Biochemist: What are the two sequences?

Structural biologist: The target is an MD-2-related lipid-recognition domain-containing protein from Sophophora: MWTNNFKLLLSLLFLLPFVKALGNEKTWTYTLVDITVTSSDESKVKAEARIERMGRGEFGLSGQIVLGVLVPPSIDVEVLTYRSADSGQTYKLQPYGVQRQGIYNALNNFYKNIIMESAKDCSNLPQFEGNLTEIGPDTYNFEKCQVKTDSFPQYMPEGFLKIVMLSYGEVEVKCEIIVNIEKKTF

The starting design is a 66-residue minibinder: MKLFGEDFSIIIDEDGKIYFQDNETKEIAEWLGMSVLKERFTEEELIEALKEFAEFMGEKLVEVDF

Here is the predicted structure of the unmutated complex.
């Protein structure tokens, strides 16, 4: 008799964390709209990317990055964000991004914290602990990768977000990604 | 710098890193791992842009604390 009541209570307690987790879910989802990549010197960095369908309205990023050289620490990177509330007709620069900084600093902070886990099971993109001090020459392939949003805020502005990743220095790379952010419906 | 809304607040640290704080739970989340683009925005432009940003999320920022 006592053990039956205890087992019932344990079952109910197991459900409480599940209910709380549902209450903390993101209010938004995203879809991939477009991606373009260019390089000023394909003998040093060649990159291609495309959007691939994963099923049930989901999309992922697939492509290849070929590093023909050891990447010099003198390369700077910057990430700019633009938002459109009119489905991509006009874009306005947003106050947030990744300030221009050395590429290894960006890899050890932005890449490591935002991208690396999402890339783990869909690519051979770098996986590391501690500080990365050297990358390349190498060939990286990624297939149907999606950004995991677990660490992102619960709220996001709806609309198109254009993310422009730029490199400066010996090789100038430009990657533009457009996503559509939508509020979840019941 | 802190911009106060009804449901959440936006916090900008000394390095320009952007955080969201839930006003009830006080939990803090990073904004996409991103920071303020200080080289592209004046402080006045930044405050205006952050207010517009919050309004897109249905939040009216009511106070700024420097």
């Amino acid at each position: 008799m006592w053990t039956n009541n205890f087992k019932l209570l344990l079952s109910l307690l197991f459900l409480l964390p599940f209910v709380k987790a549902l209450g903390n879910e993101k209010t938004w989802t995203y879809t991939l709209v477009d991606i373009t990549v260019t390089s000023s010197d394909e003998s040093k960095v060649k990159a291609e990317a495309r959007i691939e369908r994963m099923g049930r309205g989901e999309f992922g990023l697939s492509g290849q990055i070929v590093l023909g050289v050891l990447v010099p620490p003198s390369i700077d990177v910057e990430v700019l964000t633009y938002r459109s509330a009119d489905s991509g007709q006009t874009y306005k620069l947003q106050p947030y991004g990744v300030q221009r900084q050395g590429i290894y600093n960006a890899l050890n902070n932005f890449y490591k914290n935002i991208i690396m886990e999402s890339a783990k099971d869909c690519s051979n993109l770098p996986q590391f602990e501690g500080n990365l001090t050297e990358i390349g020459p190498d060939t990286y392939n990624f297939e149907k990768c999606q950004v995991k949003t677990d660490s992102f805020p619960q709220y996001m502005p709806e609309g198109f977000l254009k993310i422009v990743m730029l490199s400066y220095g010996e090789v100038e790379v430009k990657c533009e990604i457009i996503v559509n952010i939508e509020k979840k419906t019941f | 710098m802190k911009l106060f809304g009804e449901d959440f607040s936006i916090i900008i640290d000394e390095d320009g890193k952007i955080y969201f704080q839930d006003n009830e739970t006080k939990e803090i989340a990073e904004w996409l791992g991103m920071s303020v683009l200080k080289e592209r925005f004046t402080e006045e432009e930044l405050i205006e842009a952050l207010k517009e940003f919050a309004e897109f999320m249905g939040e009216k920022l009511v106070e700024v604390d420097f």

Every structure and binding outcome here is predicted rather than measured.

Biochemist: Where does the binder sit?

Structural biologist: Its loop residues S35 and L37 form backbone hydrogen bonds with target G97 and P95. Its helix and neighboring loops cover target P95, Y96 and the stretch from F152 to P157. Binder R40 and E52 form salt bridges with target E78 and K92, respectively.

Biochemist: What does E30→L do, in the binder's fourth strand?

Structural biologist: Predicted affinity is about the same. The glutamate only grazes target S151, F152 and P153. The leucine mutant adds a backbone hydrogen bond to S151, which needs no particular side chain and brings no clear gain. The start remains the working design.

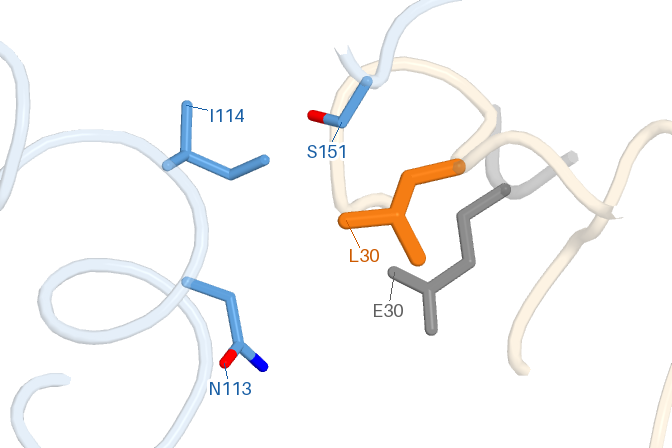
Binder E30→L near target N113, I114 and S151, with the old side chain gray, the new one orange and target residues blue. Dashes in these pictures mark polar contacts in a single prediction; a bond that most other predictions lack is treated as absent in the text.

Biochemist: And F56→D, in the helix?

Structural biologist: Predicted affinity increases. The phenylalanine lies against target R83 and P157. Aspartate gives up the proline contact but forms a salt bridge with R83, so a complementary charge seems to suit this spot better than a ring. This becomes the working design.

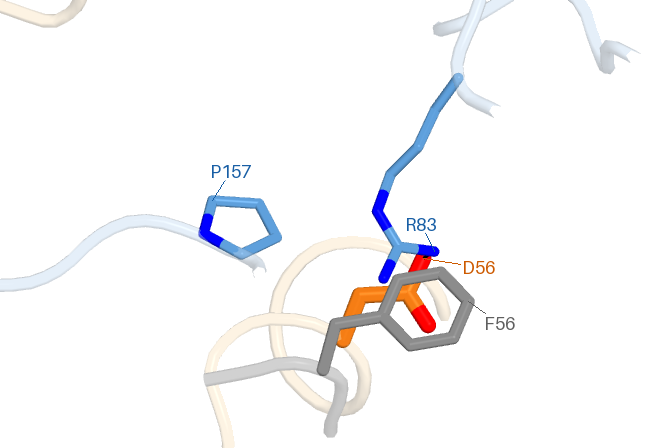
Binder F56→D with target R83 and P157.

Biochemist: What about E52→S, a helical turn earlier?

Structural biologist: It ranks about level. Serine loses the salt bridge to target K92 and hardly reaches that residue. The pair appears dispensable, perhaps because water competes for both charges. The working design keeps E52.

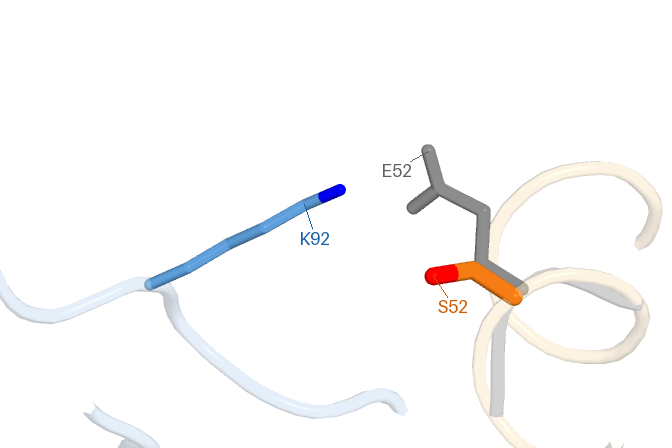
Binder E52→S with target K92.

Biochemist: How do A29→K, W31→F and L32→I fare together?

Structural biologist: That mutant is superior by the score. At the strand's end, binder 29 trades contact with target P153 for a hydrogen bond to N24. In the following loop, the smaller ring at 31 keeps target Y96 and P153 but releases M156 and P157, while residue 32 shifts from F152 to N113 and S151. The fit may be easier, but no single change can take the credit. All three enter the working design.

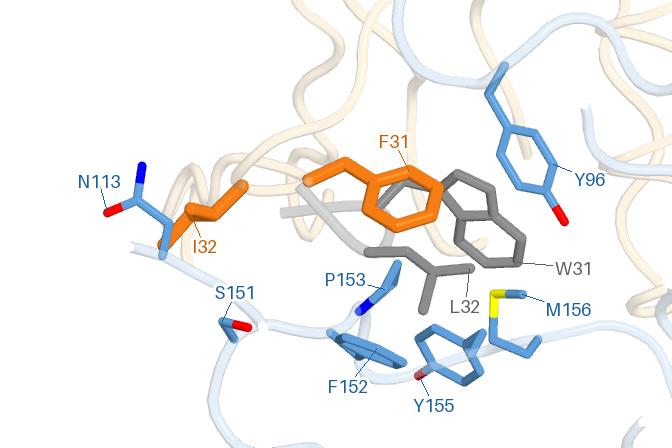
Binder W31→F and L32→I with target residues including Y96, N113, S151, F152 and P153.

Biochemist: What happens with F41→I in a loop, plus E52→A and D56→Y in the helix?

Structural biologist: Predicted affinity decreases sharply, so they are dropped. Binder 41 keeps target P95 but loses L93 and Q94, alanine leaves K92, and tyrosine touches P157 without replacing the R83 salt bridge. Binder I18 and F53 also lose target Y96. Since serine is tolerated at 52, I suspect the other two changes more.

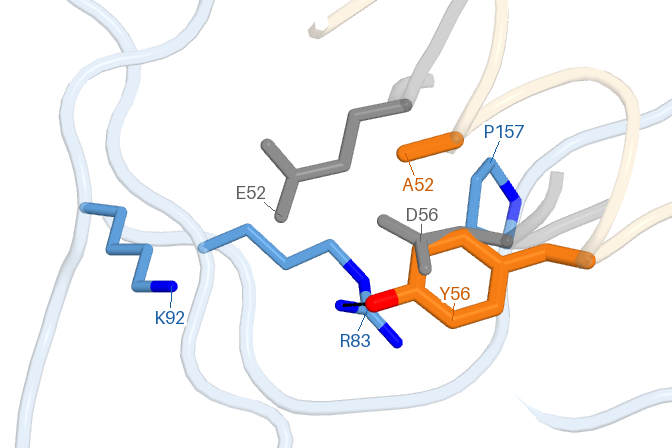
Binder D56→Y and E52→A with target R83, K92 and P157.

Biochemist: And the loop change S35→T?

Structural biologist: It is computed to be neutral and is not kept. Both residues hydrogen-bond to target G97 through the backbone, which plausibly explains why an extra methyl matters little.

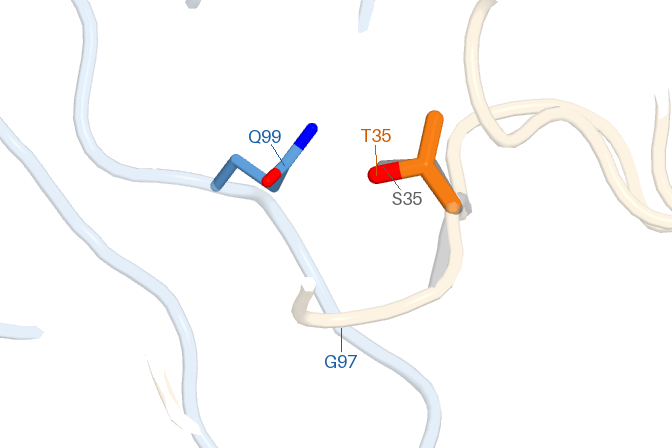
Binder S35→T with target G97 and Q99.

Biochemist: What does F31→R do in that loop?

Structural biologist: It ranks far lower. The phenylalanine rests against target Y96 and P153, whereas arginine leaves both and only brushes S151. That largely nonpolar patch probably rewards a ring and offers little to a charge. F31 stays.

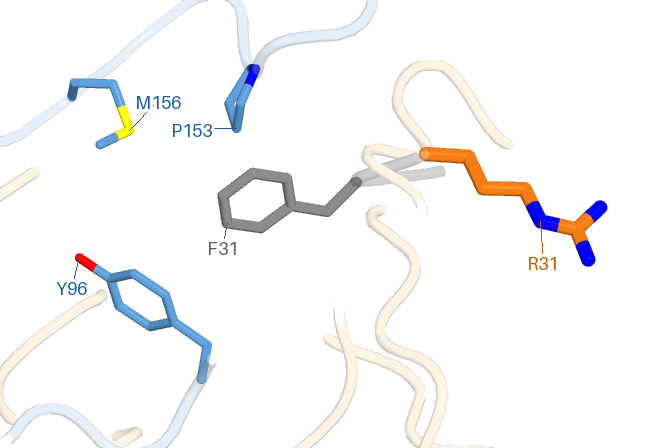
Binder F31→R with target Y96, P153 and M156.

Biochemist: How about E39→D, farther along the loop?

Structural biologist: Predicted affinity hardly moves. Glutamate skims target R100 and the shorter aspartate skims Q99. Neither engages firmly, so there seems little to gain or lose, and E39 remains.

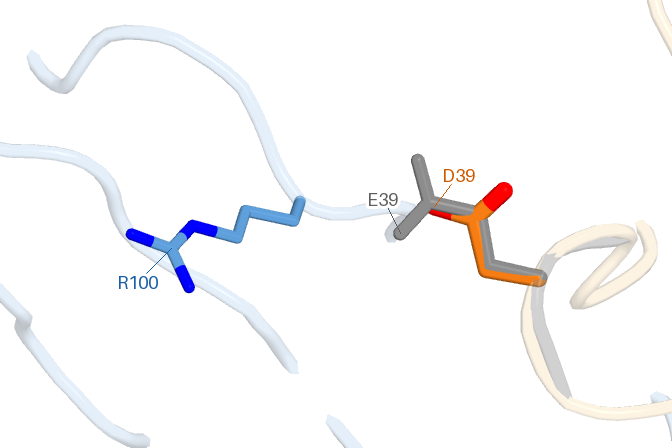
Binder E39→D with target R100.

Biochemist: What of E27→R and K29→R in the strand, with F53→N in the helix?

Structural biologist: The combination is computed to be unfavorable and is set aside. R27 makes only glancing contact with target A21 and L22, and R29 leans on N24 without the lysine's hydrogen bond. Binder 53 exchanges its contacts with target Y96 and P157 for a hydrogen bond to Q94. Losing that nonpolar cover is a likely cost, though it isn't isolated.

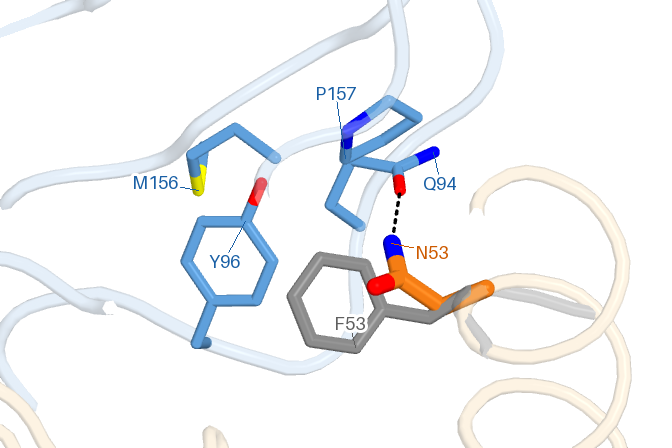
Binder F53→N with target Q94, Y96, M156 and P157.

Biochemist: Does reversing a helix charge with E55→K matter?

Structural biologist: The mutant is equivalent by the score. Neither side chain makes lasting contact with the target, which fits the indifference to charge. The working design is unchanged.

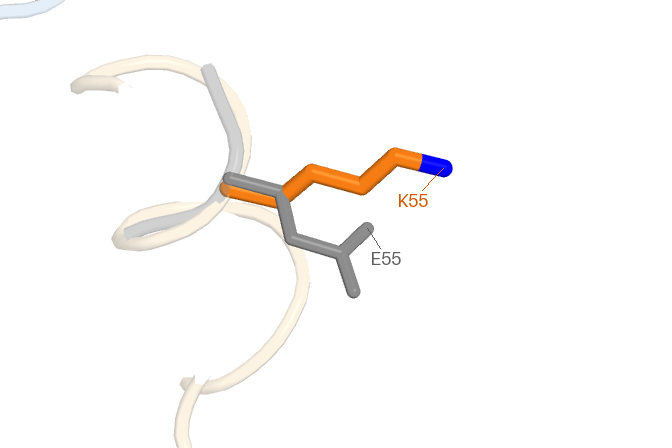
Binder E55→K, with no target residue close enough to be drawn.

Biochemist: And F20→I, in the third strand?

Structural biologist: It ranks higher and becomes the working design. Both side chains touch target P153, but the neighbors rearrange: binder K29 now lies against F152 and P153, close to the like-charged K26, while F31 leaves P153 and I32 leaves S151. A smaller, branched residue may let this region settle better, although the contacts give no clear explanation.

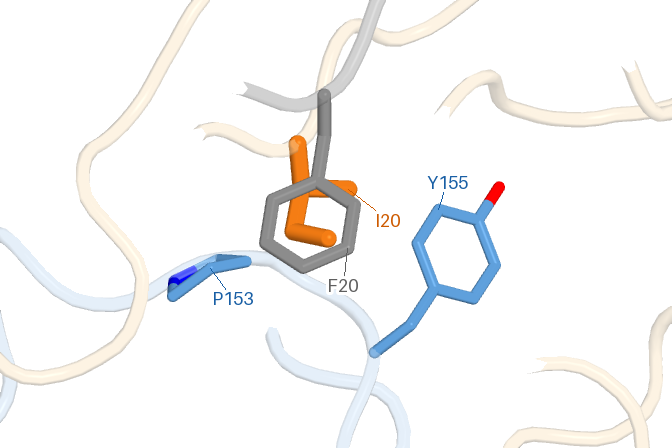
Binder F20→I with target P153 and Y155.

Biochemist: What about L46→S, F53→K and D56→I, all in the helix?

Structural biologist: That mutant is far inferior by the score and is discarded. Binder 46 is marginal to target P95 either way. K53 keeps P157 and hydrogen-bonds to Q94, but loses Y96 and brings positive charge near R83. I56 still touches R83, without the salt bridge or the aspartate's backbone hydrogen bond to target E158. Replacing attraction with repulsion near R83 could explain much of the drop.

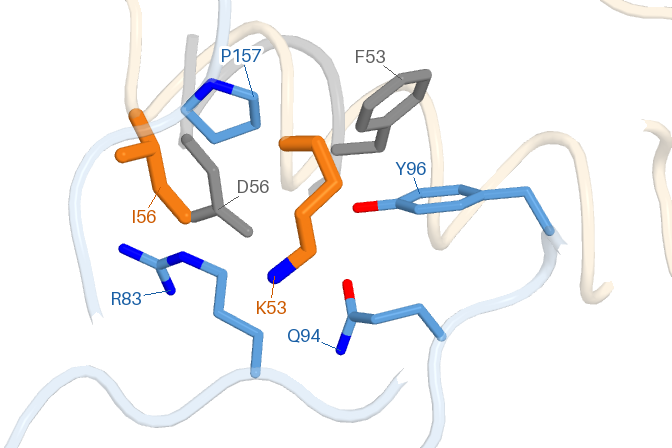
Binder F53→K and D56→I with target R83, Q94, Y96 and P157.

Biochemist: And E30→P, I32→A and F53→M?

Structural biologist: Predicted affinity holds roughly steady, and none is carried forward. Proline stays peripheral, like the glutamate. Alanine keeps target F152 while losing M156, and methionine keeps Y96 while losing P157. Unlike asparagine or lysine at 53, methionine preserves nonpolar contact with Y96, which may be why this set is tolerated.

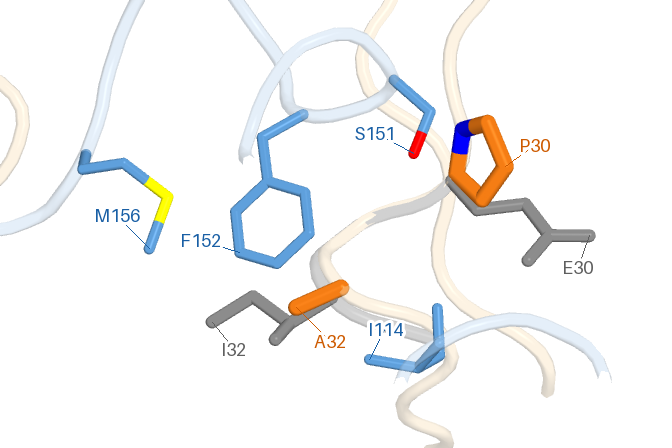
Binder I32→A and E30→P with target I114, S151, F152 and M156.

Biochemist: What does L50→E do in the helix?

Structural biologist: It is computed to be strongly unfavorable. The leucine sits against target P95, but the mutant has no reliably predicted placement, so its contacts can't be read. Burying a carboxylate beside proline would be costly, and the binder's own fold might suffer too. L50 stays.

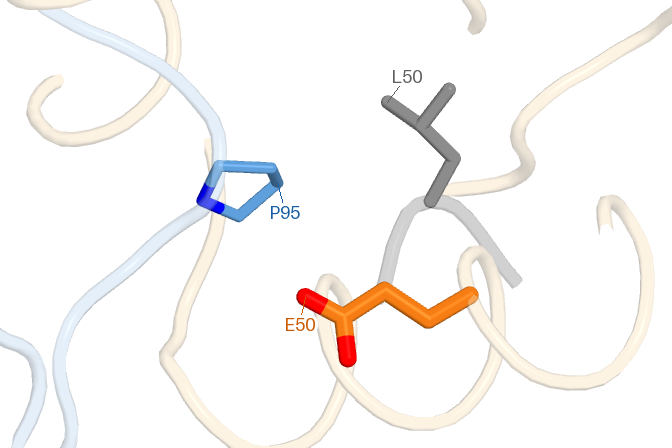
Binder L50→E with target P95, the mutant overlaid on the working design's pose.

Biochemist: And K29→F, back in the fourth strand?

Structural biologist: Predicted affinity decreases, so K29 stays. Phenylalanine keeps the contacts with target F152 and P153 and removes the like-charge pairing with K26, which sounds helpful. Binder D56 does lose its backbone hydrogen bond to target E158, but the local contacts don't account for the result.

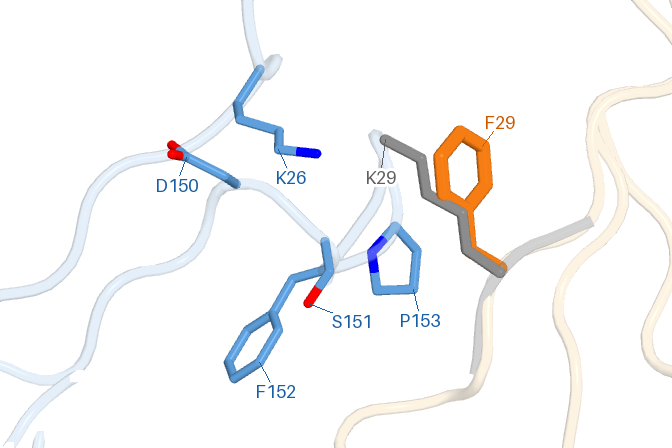
Binder K29→F with target K26, D150, S151, F152 and P153.

Biochemist: Which design comes out best overall?

Structural biologist: The one carrying F20→I, A29→K, W31→F, L32→I and F56→D. It ranks far higher than the start, with a confidently predicted interface: MKLFGEDFSIIIDEDGKIYIQDNETKEIKEFIGMSVLKERFTEEELIEALKEFAEDMGEKLVEVDF

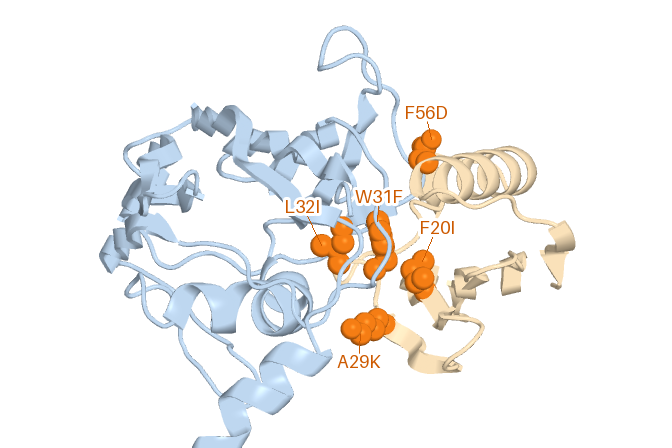
The final complex, with the target pale blue, the binder pale orange and side chains that differ from the start as orange spheres.

Biochemist: So what does this target want from a binder?

Structural biologist: The predictions favor nonpolar cover over target P95, Y96 and the F152 to P157 stretch. In binder terms, that means a ring at 31, leucine at 50 and a sizable nonpolar residue at 53, supported by F41, though the evidence for 41 and 53 comes from combined changes. They also favor isoleucine over phenylalanine at 20, lysine over phenylalanine at 29, and aspartate at 56 facing target R83. Backbone hydrogen bonds from binder 35 and 37 to target G97 and P95 persist in the best design.

Binder 30, 39, 52 and 55 tolerate the single changes tried, as does 35 with threonine. The predictions argue against arginine at 31 and glutamate at 50 and, less directly, against polar residues at 53 or giving up the negative charge beside target R83.